# Antibody Fv variants against a halobacterial DUF3194 domain-containing protein

The binder covers a largely helical surface of a DUF3194 domain-containing protein from Halobacteria. Small residues such as alanine, glycine and serine lie there among glutamates and arginines.

Target sequence: MPTDDEVVATASEAAEGMIFSRYKRSAVRDLDITVGFEDGILDIDIYLNPPDDADPDPEAVVEEAIQAAESAVDELFADE

Starting Fv: VH: QVQLQESGPGLVKPSETLSLTCTVSGFSIDFFAWHWVRQAPGKGLEWLGVILHDGQTDYNTPFTSRLTISVDTSKNQFSLKLSSVTAADTAVYYCARELSLYFDHWGQGTLVTVSS VL: EIVLTQSPDFQSVTPKEKVTITCRASQSVGFNLHWYQQKPDQSPKLLIKHASTSASGIPSRFSGSGSGTDFTLTINSLEAEDAATYYCQQFDDLPVTFGQGTKLEIK

Predicted starting complex, target first:
């Protein structure tokens, strides 16, 4: 049974990893990932200040990051 | 549980193309980033390149003219082709999943020998 | 390209000793420095991520420290099963690079 701290860390790492697979870390001006996990409900909020003329589109990258975080948490519970 | 498994011919003739496939099970290849890394016998680890599920790739500089990495999302697989091989390309080839700038899962590796 | 230089290249060690392995980067990588263990005929295994965070299931005798250009992997009270080659890896910038490796053997 993963702990709440493991779930939060897993989600945060997966989201961050997806964003930095799309953008060079030094090019991102600011990134803030807030993860909550209460009563079995995962809540992810991402603030991304992307590089100038960002490609791919930052909104799409944030959505990918949320989906990656959710998939990583699902994996964590499936491995129990 | 996430598992990665390399497959392909273990012997390749010089000047031909080395071709490997990594099959991913227990996780969708539609997420994260997927890498190839190799290790010549008795030597260290050498990064080859990366692919994302939409086909975006980056290759290590020495390989840009010879390396192609591709993805088949319907089979949950990604592949490597390295053309014009020489004995210097003899190595164990690993596929690996990247999570947050590190590799959390590795395949078991497959030895490819380049020899006449 | 960011070059990672490990020290020592090789060390013969006695069980229960403390072992320290260093990794020096040619430019700052922040905390984006990771450590792997590779036993003979096996794949690399993640030990430490982001300079100091232990991977899941890693014995507490393994620890990492450092930031920027100077990093250390420490094995407190070495066990015989820790005989392996250890690699550092950065991904602050492409291409991904590894240190040349540090081989530990048991006396």
């Amino acid at each position: 049974m993963p702990t709440d701290d493991e779930v939060v860390a897993t989600a945060s790492e997966a989201a961050e990893g997806m964003i930095f697979s799309r953008y060079k870390r030094s090019a991102v001006r600011d990134l803030d990932i807030t993860v909550g996990f209460e009563d079995g409900i995962l809540d992810i909020d991402i603030y991304l200040n992307p590089p100038d003329d960002a490609d791919p589109d930052p909104e799409a990258v944030v959505e990918e990051a949320i989906q990656a975080a959710e998939s990583a948490v699902d994996e964590l519970f499936a491995d129990e | 549980q996430v598992q990665l498994q390399e497959s392909g011919p273990g012997l390749v003739k010089p000047s031909e193309t080395l071709s490997l496939t990594c099959t991913v099970s227990g996780f969708s290849i539609d997420f994260f980033a997927w890498h190839w890394v190799r290790q010549a016998p008795g030597k260290g680890l050498e990064w080859l390149g990366v692919i994302l599920h939409d086909g975006q790739t980056d290759y290590n500089t020495p390989f840009t003219s010879r390396l192609t990495i591709s993805v088949d999302t319907s089979k949950n697989q990604f592949s490597l082709k390295l053309s014009s091989v020489t004995a210097a390309d003899t190595a164990v080839y690993y596929c690996a999943r990247e999570l947050s700038l590190y590799f959390d899962h590795w395949g078991q590796g497959t030895l490819v020998t380049v020899s006449s | 390209e960011i070059v990672l230089t490990q020290s020592p290249d090789f060390q013969s060690v006695t069980p229960k000793e403390k072992v320290t392995i260093t990794c020096r980067a040619s430019q700052s990588v922040g905390f984006n420095l990771h450590w792997y263990q590779q036993k003979p005929d096996q794949s690399p295994k993640l030990l430490i991520k982001h300079a100091s965070t232990s991977a899941s299931g890693i014995p507490s005798r393994f620890s990492g420290s450092g930031s920027g250009t100077d990093f250390t992997l420490t094995i407190n009270s070495l066990e015989a099963e820790d005989a392996a080659t250890y690699y550092c890896q950065q991904f602050d910038d492409l291409p991904v690079t590894f240190g040349q490796g540090t081989k530990l053997e048991i006396k």

All structures and outcomes here are computed, and none has been confirmed by experiment. HC and LC mark the binder's heavy and light chains, each numbered sequentially.

## Trial 1: HC Leu101→Trp

Following HC Leu101→Trp, the Fv is predicted to bind far less tightly than the starting design. The leucine, in CDR-H3, rests against target Arg25. The variant cannot be placed reliably on the target, perhaps because the indole needs more room than this position offers.

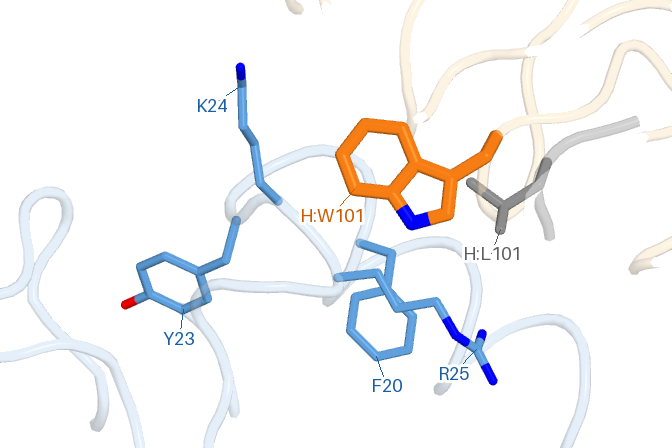
HC Leu101→Trp near target Phe20, Lys24 and Arg25, with the old side chain gray, the new one orange and target residues blue. Each close-up shows one of several predicted models, with close polar atoms joined by dashes; only those that persist from model to model count as bonds in the text.

## Trial 2: HC Phe32→Thr

The modelled consequence of HC Phe32→Thr is a large loss of binding. The CDR-H1 ring lies over target Ala14 and Ala68, whose small side chains let it approach closely. Threonine is probably too short to cover that patch, though no dependable complex emerges to show it.

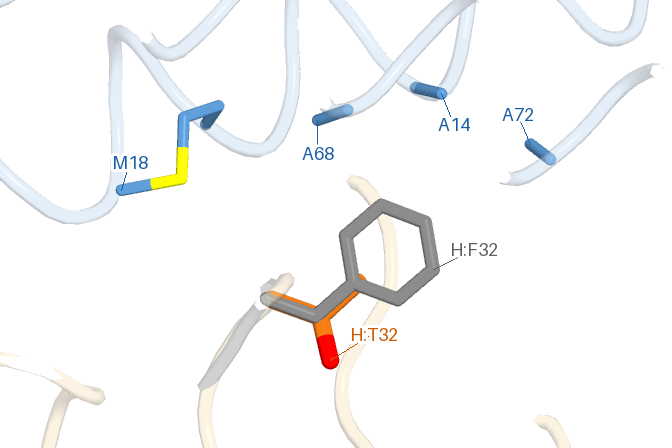
HC Phe32→Thr, laid onto the earlier design's pose, with target Ala14, Met18, Ala68 and Ala72.

## Trial 3: HC Arg97→His

Predicted binding with HC Arg97→His worsens sharply. At the base of CDR-H3, the arginine forms a salt bridge with target Glu75. Histidine is shorter and mostly neutral, so it presumably cannot sustain that pairing; the variant's position on the target is uncertain.

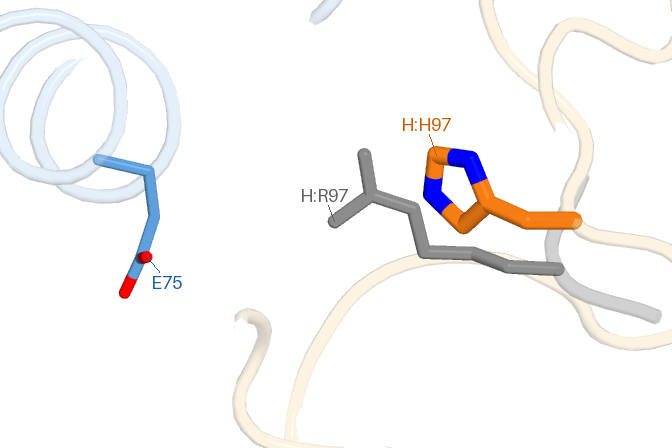
HC Arg97→His beside target Glu75.

## Trial 4: HC Gln56→Leu/HC Ser100→Tyr/LC Lys49→Tyr

Much weaker binding is computed for HC Gln56→Leu/HC Ser100→Tyr/LC Lys49→Tyr. Beforehand, HC Gln56 hydrogen-bonds to target Arg22, while HC Ser100 touches target Glu13 and LC Lys49 pairs with its charge. Leucine cannot make that hydrogen bond, nor tyrosine that salt bridge, but the new complex is unresolved and no single replacement can be blamed.

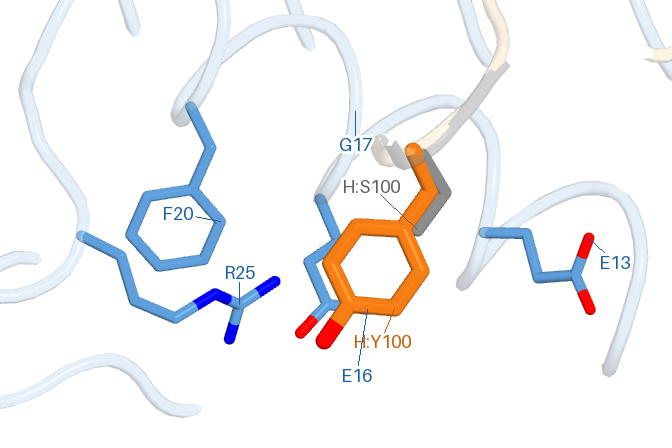
HC Ser100→Tyr, laid onto the earlier design's pose, with target Glu13, Glu16, Gly17 and Phe20.

## Trial 5: HC Arg97→Gln

The HC Arg97→Gln variant's predicted affinity sinks far below that of the starting design. Glutamine remains polar but has no charge to offer target Glu75, and no trustworthy arrangement results. Together with the histidine result, this suggests that hydrogen-bonding ability alone cannot stand in for the salt bridge.

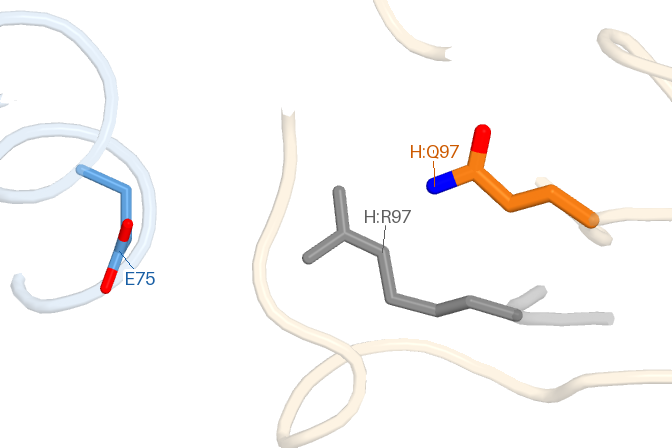
HC Arg97→Gln beside target Glu75.

## Trial 6: HC Phe27→Tyr/HC Arg97→Ser/HC Ser100→Asp

If HC Phe27→Tyr/HC Arg97→Ser/HC Ser100→Asp is made, binding is expected to be far poorer. HC Phe27 in CDR-H1 originally lies against target Ser71 and Glu75. The new contacts cannot be read with confidence, but the set removes the arginine partner of target Glu75 and puts an acid at a position facing target Glu13. Either could hurt, and the starting design remains the best so far.

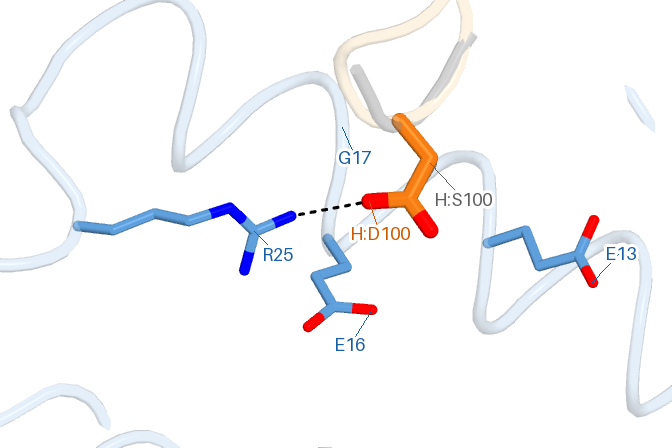
HC Ser100→Asp with target Glu13, Glu16, Gly17 and Arg25.

## Trial 7: HC Thr57→Ser

Following HC Thr57→Ser, the Fv is predicted to bind far more tightly. Neither residue at this CDR-H2 position makes lasting contact with the target, so direct contacts do not explain the gain. Removing a methyl group may let the loop settle differently. The replacement is carried forward.

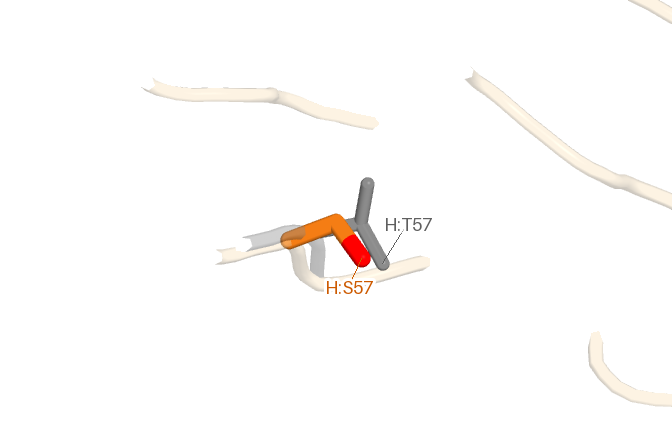
HC Thr57→Ser, with no target residue close enough to be drawn.

## Trial 8: HC Asp54→Arg/HC Ser100→Tyr/HC Leu101→Thr

For HC Asp54→Arg/HC Ser100→Tyr/HC Leu101→Thr, the modelled result is a large loss against the best design so far. HC Tyr100 spreads over target Glu16, Gly17 and Phe20, but HC Thr101 only grazes target Arg25. Target Arg22 loses both its salt bridge to HC Asp54 and its hydrogen bond to HC Gln56, and HC Asp104 comes near the like-charged target Glu75. The added packing apparently cannot offset these changes.

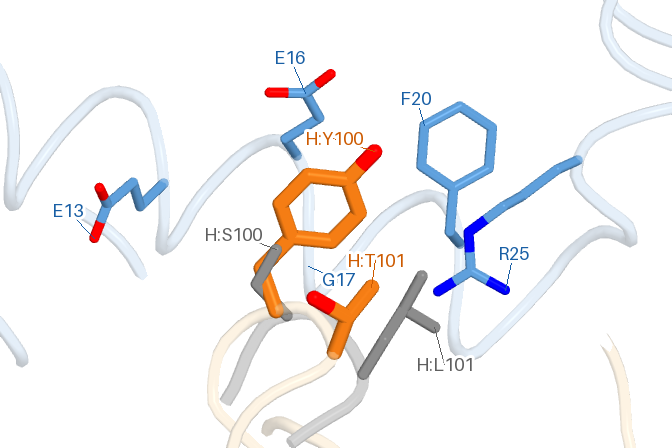
HC Ser100→Tyr/HC Leu101→Thr with target Glu16, Gly17, Phe20 and Arg25.

## Trial 9: HC Asp54→Arg

Predicted binding with HC Asp54→Arg alone worsens greatly. The CDR-H2 aspartate pairs with target Arg22, and reversing its charge probably turns attraction into repulsion. Although the bound geometry is uncertain, this replacement could by itself account for a loss like that in trial 8.

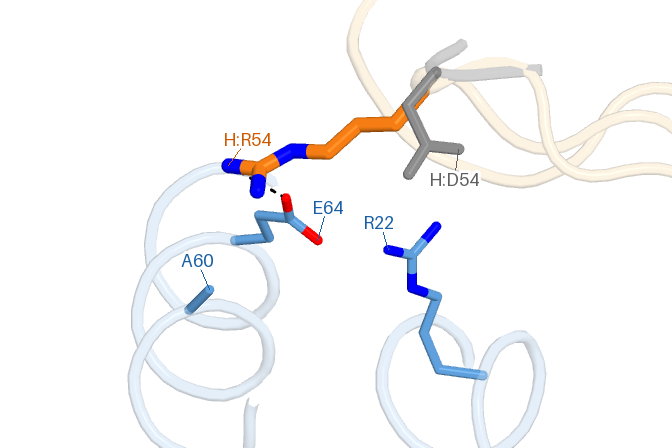
HC Asp54→Arg with target Arg22, Ala60 and Glu64.

## Trial 10: HC Glu98→Gln

Tighter binding is computed for HC Glu98→Gln. The CDR-H3 glutamate hardly reaches target Ser21, whereas glutamine hydrogen-bonds to it, and LC Asp92 gains a salt bridge with target Arg25. An amide can donate hydrogen bonds and is easier to bury than a carboxylate, which may suit this spot. HC Gln98 joins HC Ser57 in the best design so far.

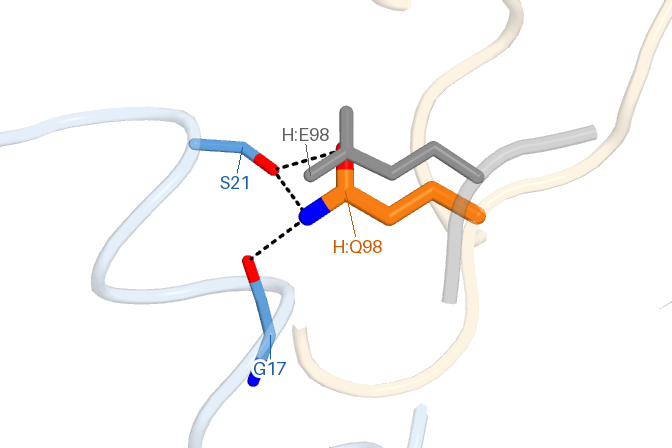
HC Glu98→Gln with target Gly17 and Ser21.

## Trial 11: HC Phe32→Tyr/HC Leu52→Asn/HC Leu99→Phe

The predicted affinity of HC Phe32→Tyr/HC Leu52→Asn/HC Leu99→Phe falls below that of the best design so far. HC Tyr32 hydrogen-bonds to the backbone of target Ala72 but leaves target Ala14, while HC Phe99 covers target Glu13, Ala14 and Ala72. In CDR-H2, HC Asn52 keeps contact with target Arg22 but gives up the leucine's hold on target Met18 and Ser21. HC Val2, Phe27 and Phe31 also lose contacts, suggesting a poorer overall fit.

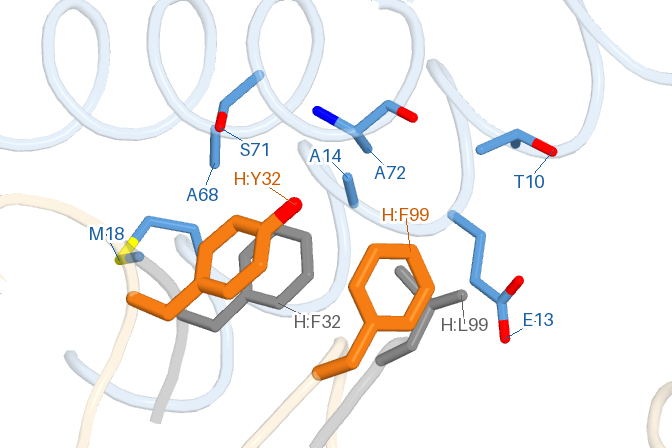
HC Phe32→Tyr/HC Leu99→Phe with target Glu13, Ala14, Ala68 and Ala72.

## Trial 12: LC Asp92→Glu

If LC Asp92→Glu is made, binding is expected to be comparable. Either acid at this CDR-L3 position forms a salt bridge with target Arg25, so the pairing seems to tolerate extra length. The aspartate is retained.

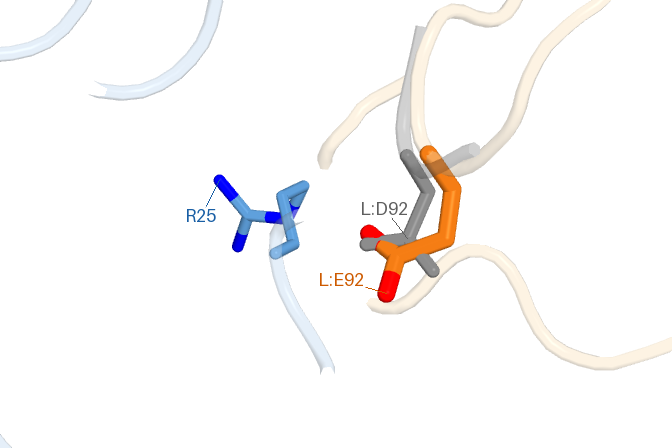
LC Asp92→Glu beside target Arg25.

## Trial 13: HC Phe31→Ile/HC Gln56→Glu/HC Leu99→Asp

Following HC Phe31→Ile/HC Gln56→Glu/HC Leu99→Asp, the Fv is predicted to bind far less tightly. HC Ile31 keeps target Gln67 and Ala68, exchanging Ser71 for Met18 and Glu64. HC Glu56 trades hydrogen bonds for a salt bridge with target Arg22. HC Asp99 scarcely meets target Ala14, where leucine packed, and LC His50 loses its hydrogen bond to target Glu13. An acid beside that glutamate is a plausible cause, though it is not tested alone.

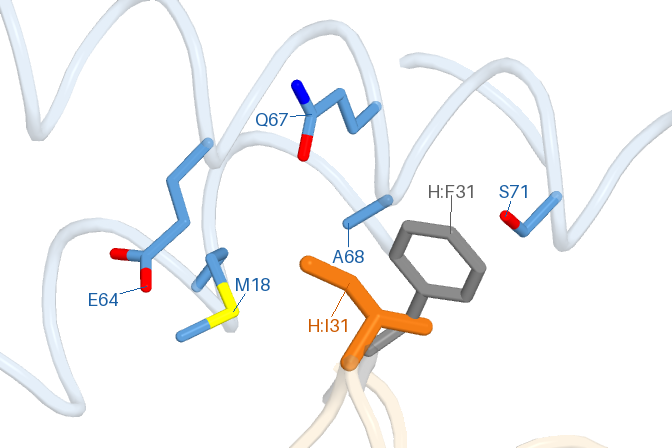
HC Phe31→Ile with target Met18, Glu64, Gln67, Ala68 and Ser71.

## Trial 14: HC Ser100→Tyr

HC Ser100→Tyr makes essentially no difference to modelled binding. Serine hydrogen-bonds to target Glu16 and, backbone to backbone, to target Glu13. Tyrosine instead lies against both, apparently an even exchange. This suggests that the accompanying replacements drive the losses in trials 4 and 8, although the backgrounds differ. The tyrosine is not kept.

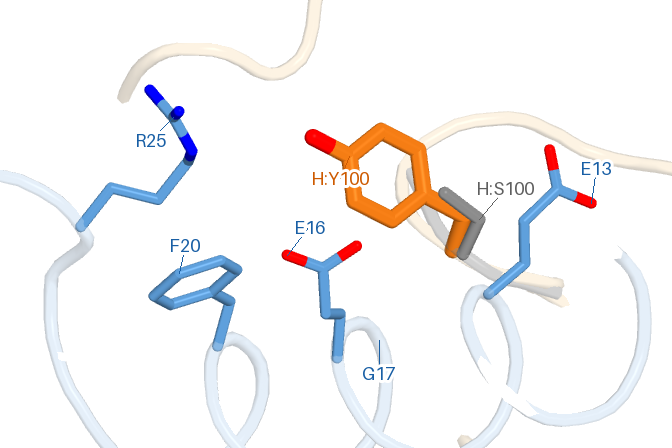
HC Ser100→Tyr with target Glu13, Glu16, Gly17 and Phe20.

## Trial 15: LC Lys49→His

Predicted binding with LC Lys49→His worsens. The framework lysine forms a salt bridge with target Glu13, which histidine only brushes, and neighbouring LC His50 loses its hydrogen bond to the same glutamate. Reach and positive charge both seem useful here.

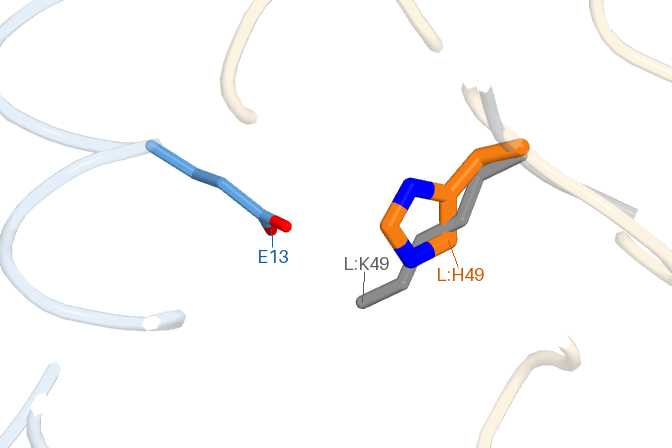
LC Lys49→His beside target Glu13.

## Trial 16: HC Phe32→Ile/HC Asp54→Tyr/HC Ser100→His

Far weaker binding is computed for HC Phe32→Ile/HC Asp54→Tyr/HC Ser100→His. The set removes the ring over target Ala14, Ala68 and Ala72, the acid facing target Arg22, and the serine bonded to target Glu16. No credible placement emerges. Earlier single replacements cast suspicion on HC positions 32 and 54, without settling their shares.

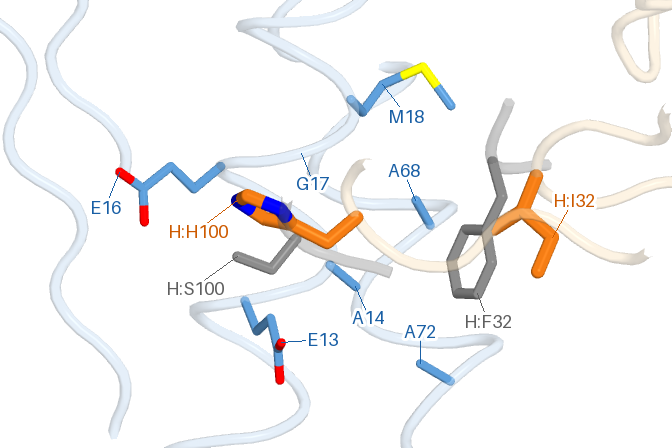
HC Phe32→Ile/HC Ser100→His with target Glu13, Ala14, Glu16, Ala68 and Ala72.

## Trial 17: HC Gln56→Ser/HC Gln98→Arg/HC Ser100→Gly

The predicted affinity of HC Gln56→Ser/HC Gln98→Arg/HC Ser100→Gly rises above that of the best design so far. HC Arg98 keeps the hydrogen bond to target Ser21 and adds another to the backbone of target Gly17, while LC Asp92 gains a backbone hydrogen bond to target Arg25.

In exchange, HC Ser56 and Gly100 only skim the target, HC Val2 and Phe31 lose some packing, LC His50 loses its bond to target Glu13, and HC Asp104 nears target Glu75. Arginine's reach may outweigh these costs, but its contribution is not isolated. All three replacements are carried forward.

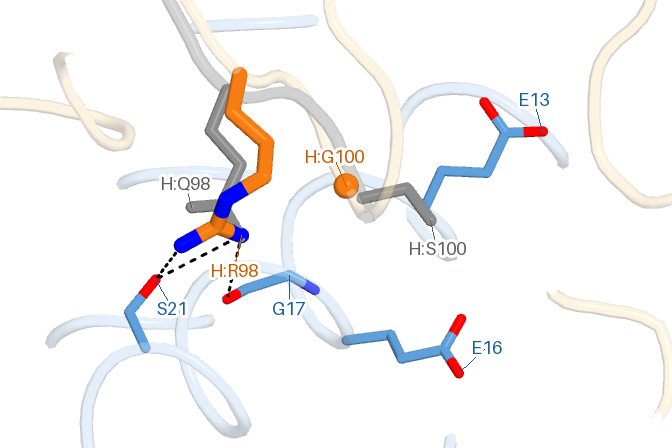
HC Gln98→Arg/HC Ser100→Gly with target Glu13, Glu16, Gly17 and Ser21.

## Trial 18: HC Asp54→Arg

If HC Asp54→Arg is made in this newer background, binding is expected to be far poorer. The salt bridge with target Arg22 disappears, and the new arginine makes only glancing contact with target Glu64, which loses its hydrogen bond to HC His53. New hydrogen bonds from HC Ser56, LC His50 and LC Asp93 apparently do not compensate, so the aspartate stays.

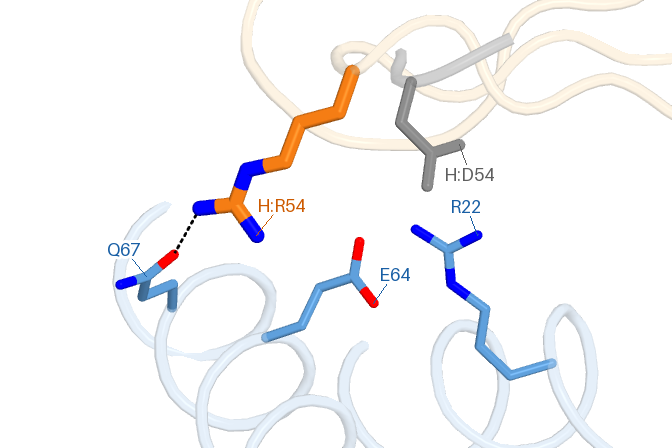
HC Asp54→Arg with target Arg22, Glu64 and Gln67.

## HC Gln56→Ser/HC Thr57→Ser/HC Glu98→Arg/HC Ser100→Gly

The best design overall is that of trial 17, which differs from the start by these four replacements. It is predicted to bind far better than the starting design, and its interface is modelled with confidence.

Final Fv: VH: QVQLQESGPGLVKPSETLSLTCTVSGFSIDFFAWHWVRQAPGKGLEWLGVILHDGSSDYNTPFTSRLTISVDTSKNQFSLKLSSVTAADTAVYYCARRLGLYFDHWGQGTLVTVSS VL: EIVLTQSPDFQSVTPKEKVTITCRASQSVGFNLHWYQQKPDQSPKLLIKHASTSASGIPSRFSGSGSGTDFTLTINSLEAEDAATYYCQQFDDLPVTFGQGTKLEIK

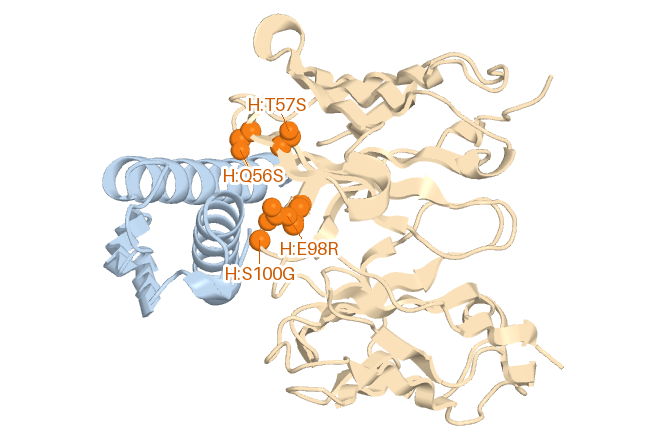
The whole final complex, with the target pale blue, the binder pale orange and side chains that differ from the start as orange spheres.

## What this target wants from a binder

The predictions favor matched charges: HC Asp54 against target Arg22, HC Arg97 against target Glu75, and LC Lys49 against target Glu13. Either acid at LC position 92 serves for target Arg25.

They also favor hydrophobic cover on the helices, most clearly HC Phe32 over target Ala14, Ala68 and Ala72. HC Phe27, Phe31, Leu52 and Leu99 extend that cover, though they are changed only in combinations. HC position 98 appears to prefer a long hydrogen-bond donor, glutamine or arginine, facing target Ser21. Serine is favored at HC position 57 for reasons that remain unclear, and HC position 100 accommodates serine, tyrosine or, in combination, glycine.

The predictions argue against reversing or removing the paired charges, shrinking HC Phe32 to a small polar residue, or enlarging HC Leu101 to tryptophan. More tentatively, they disfavor an acid at HC position 99, next to target Glu13.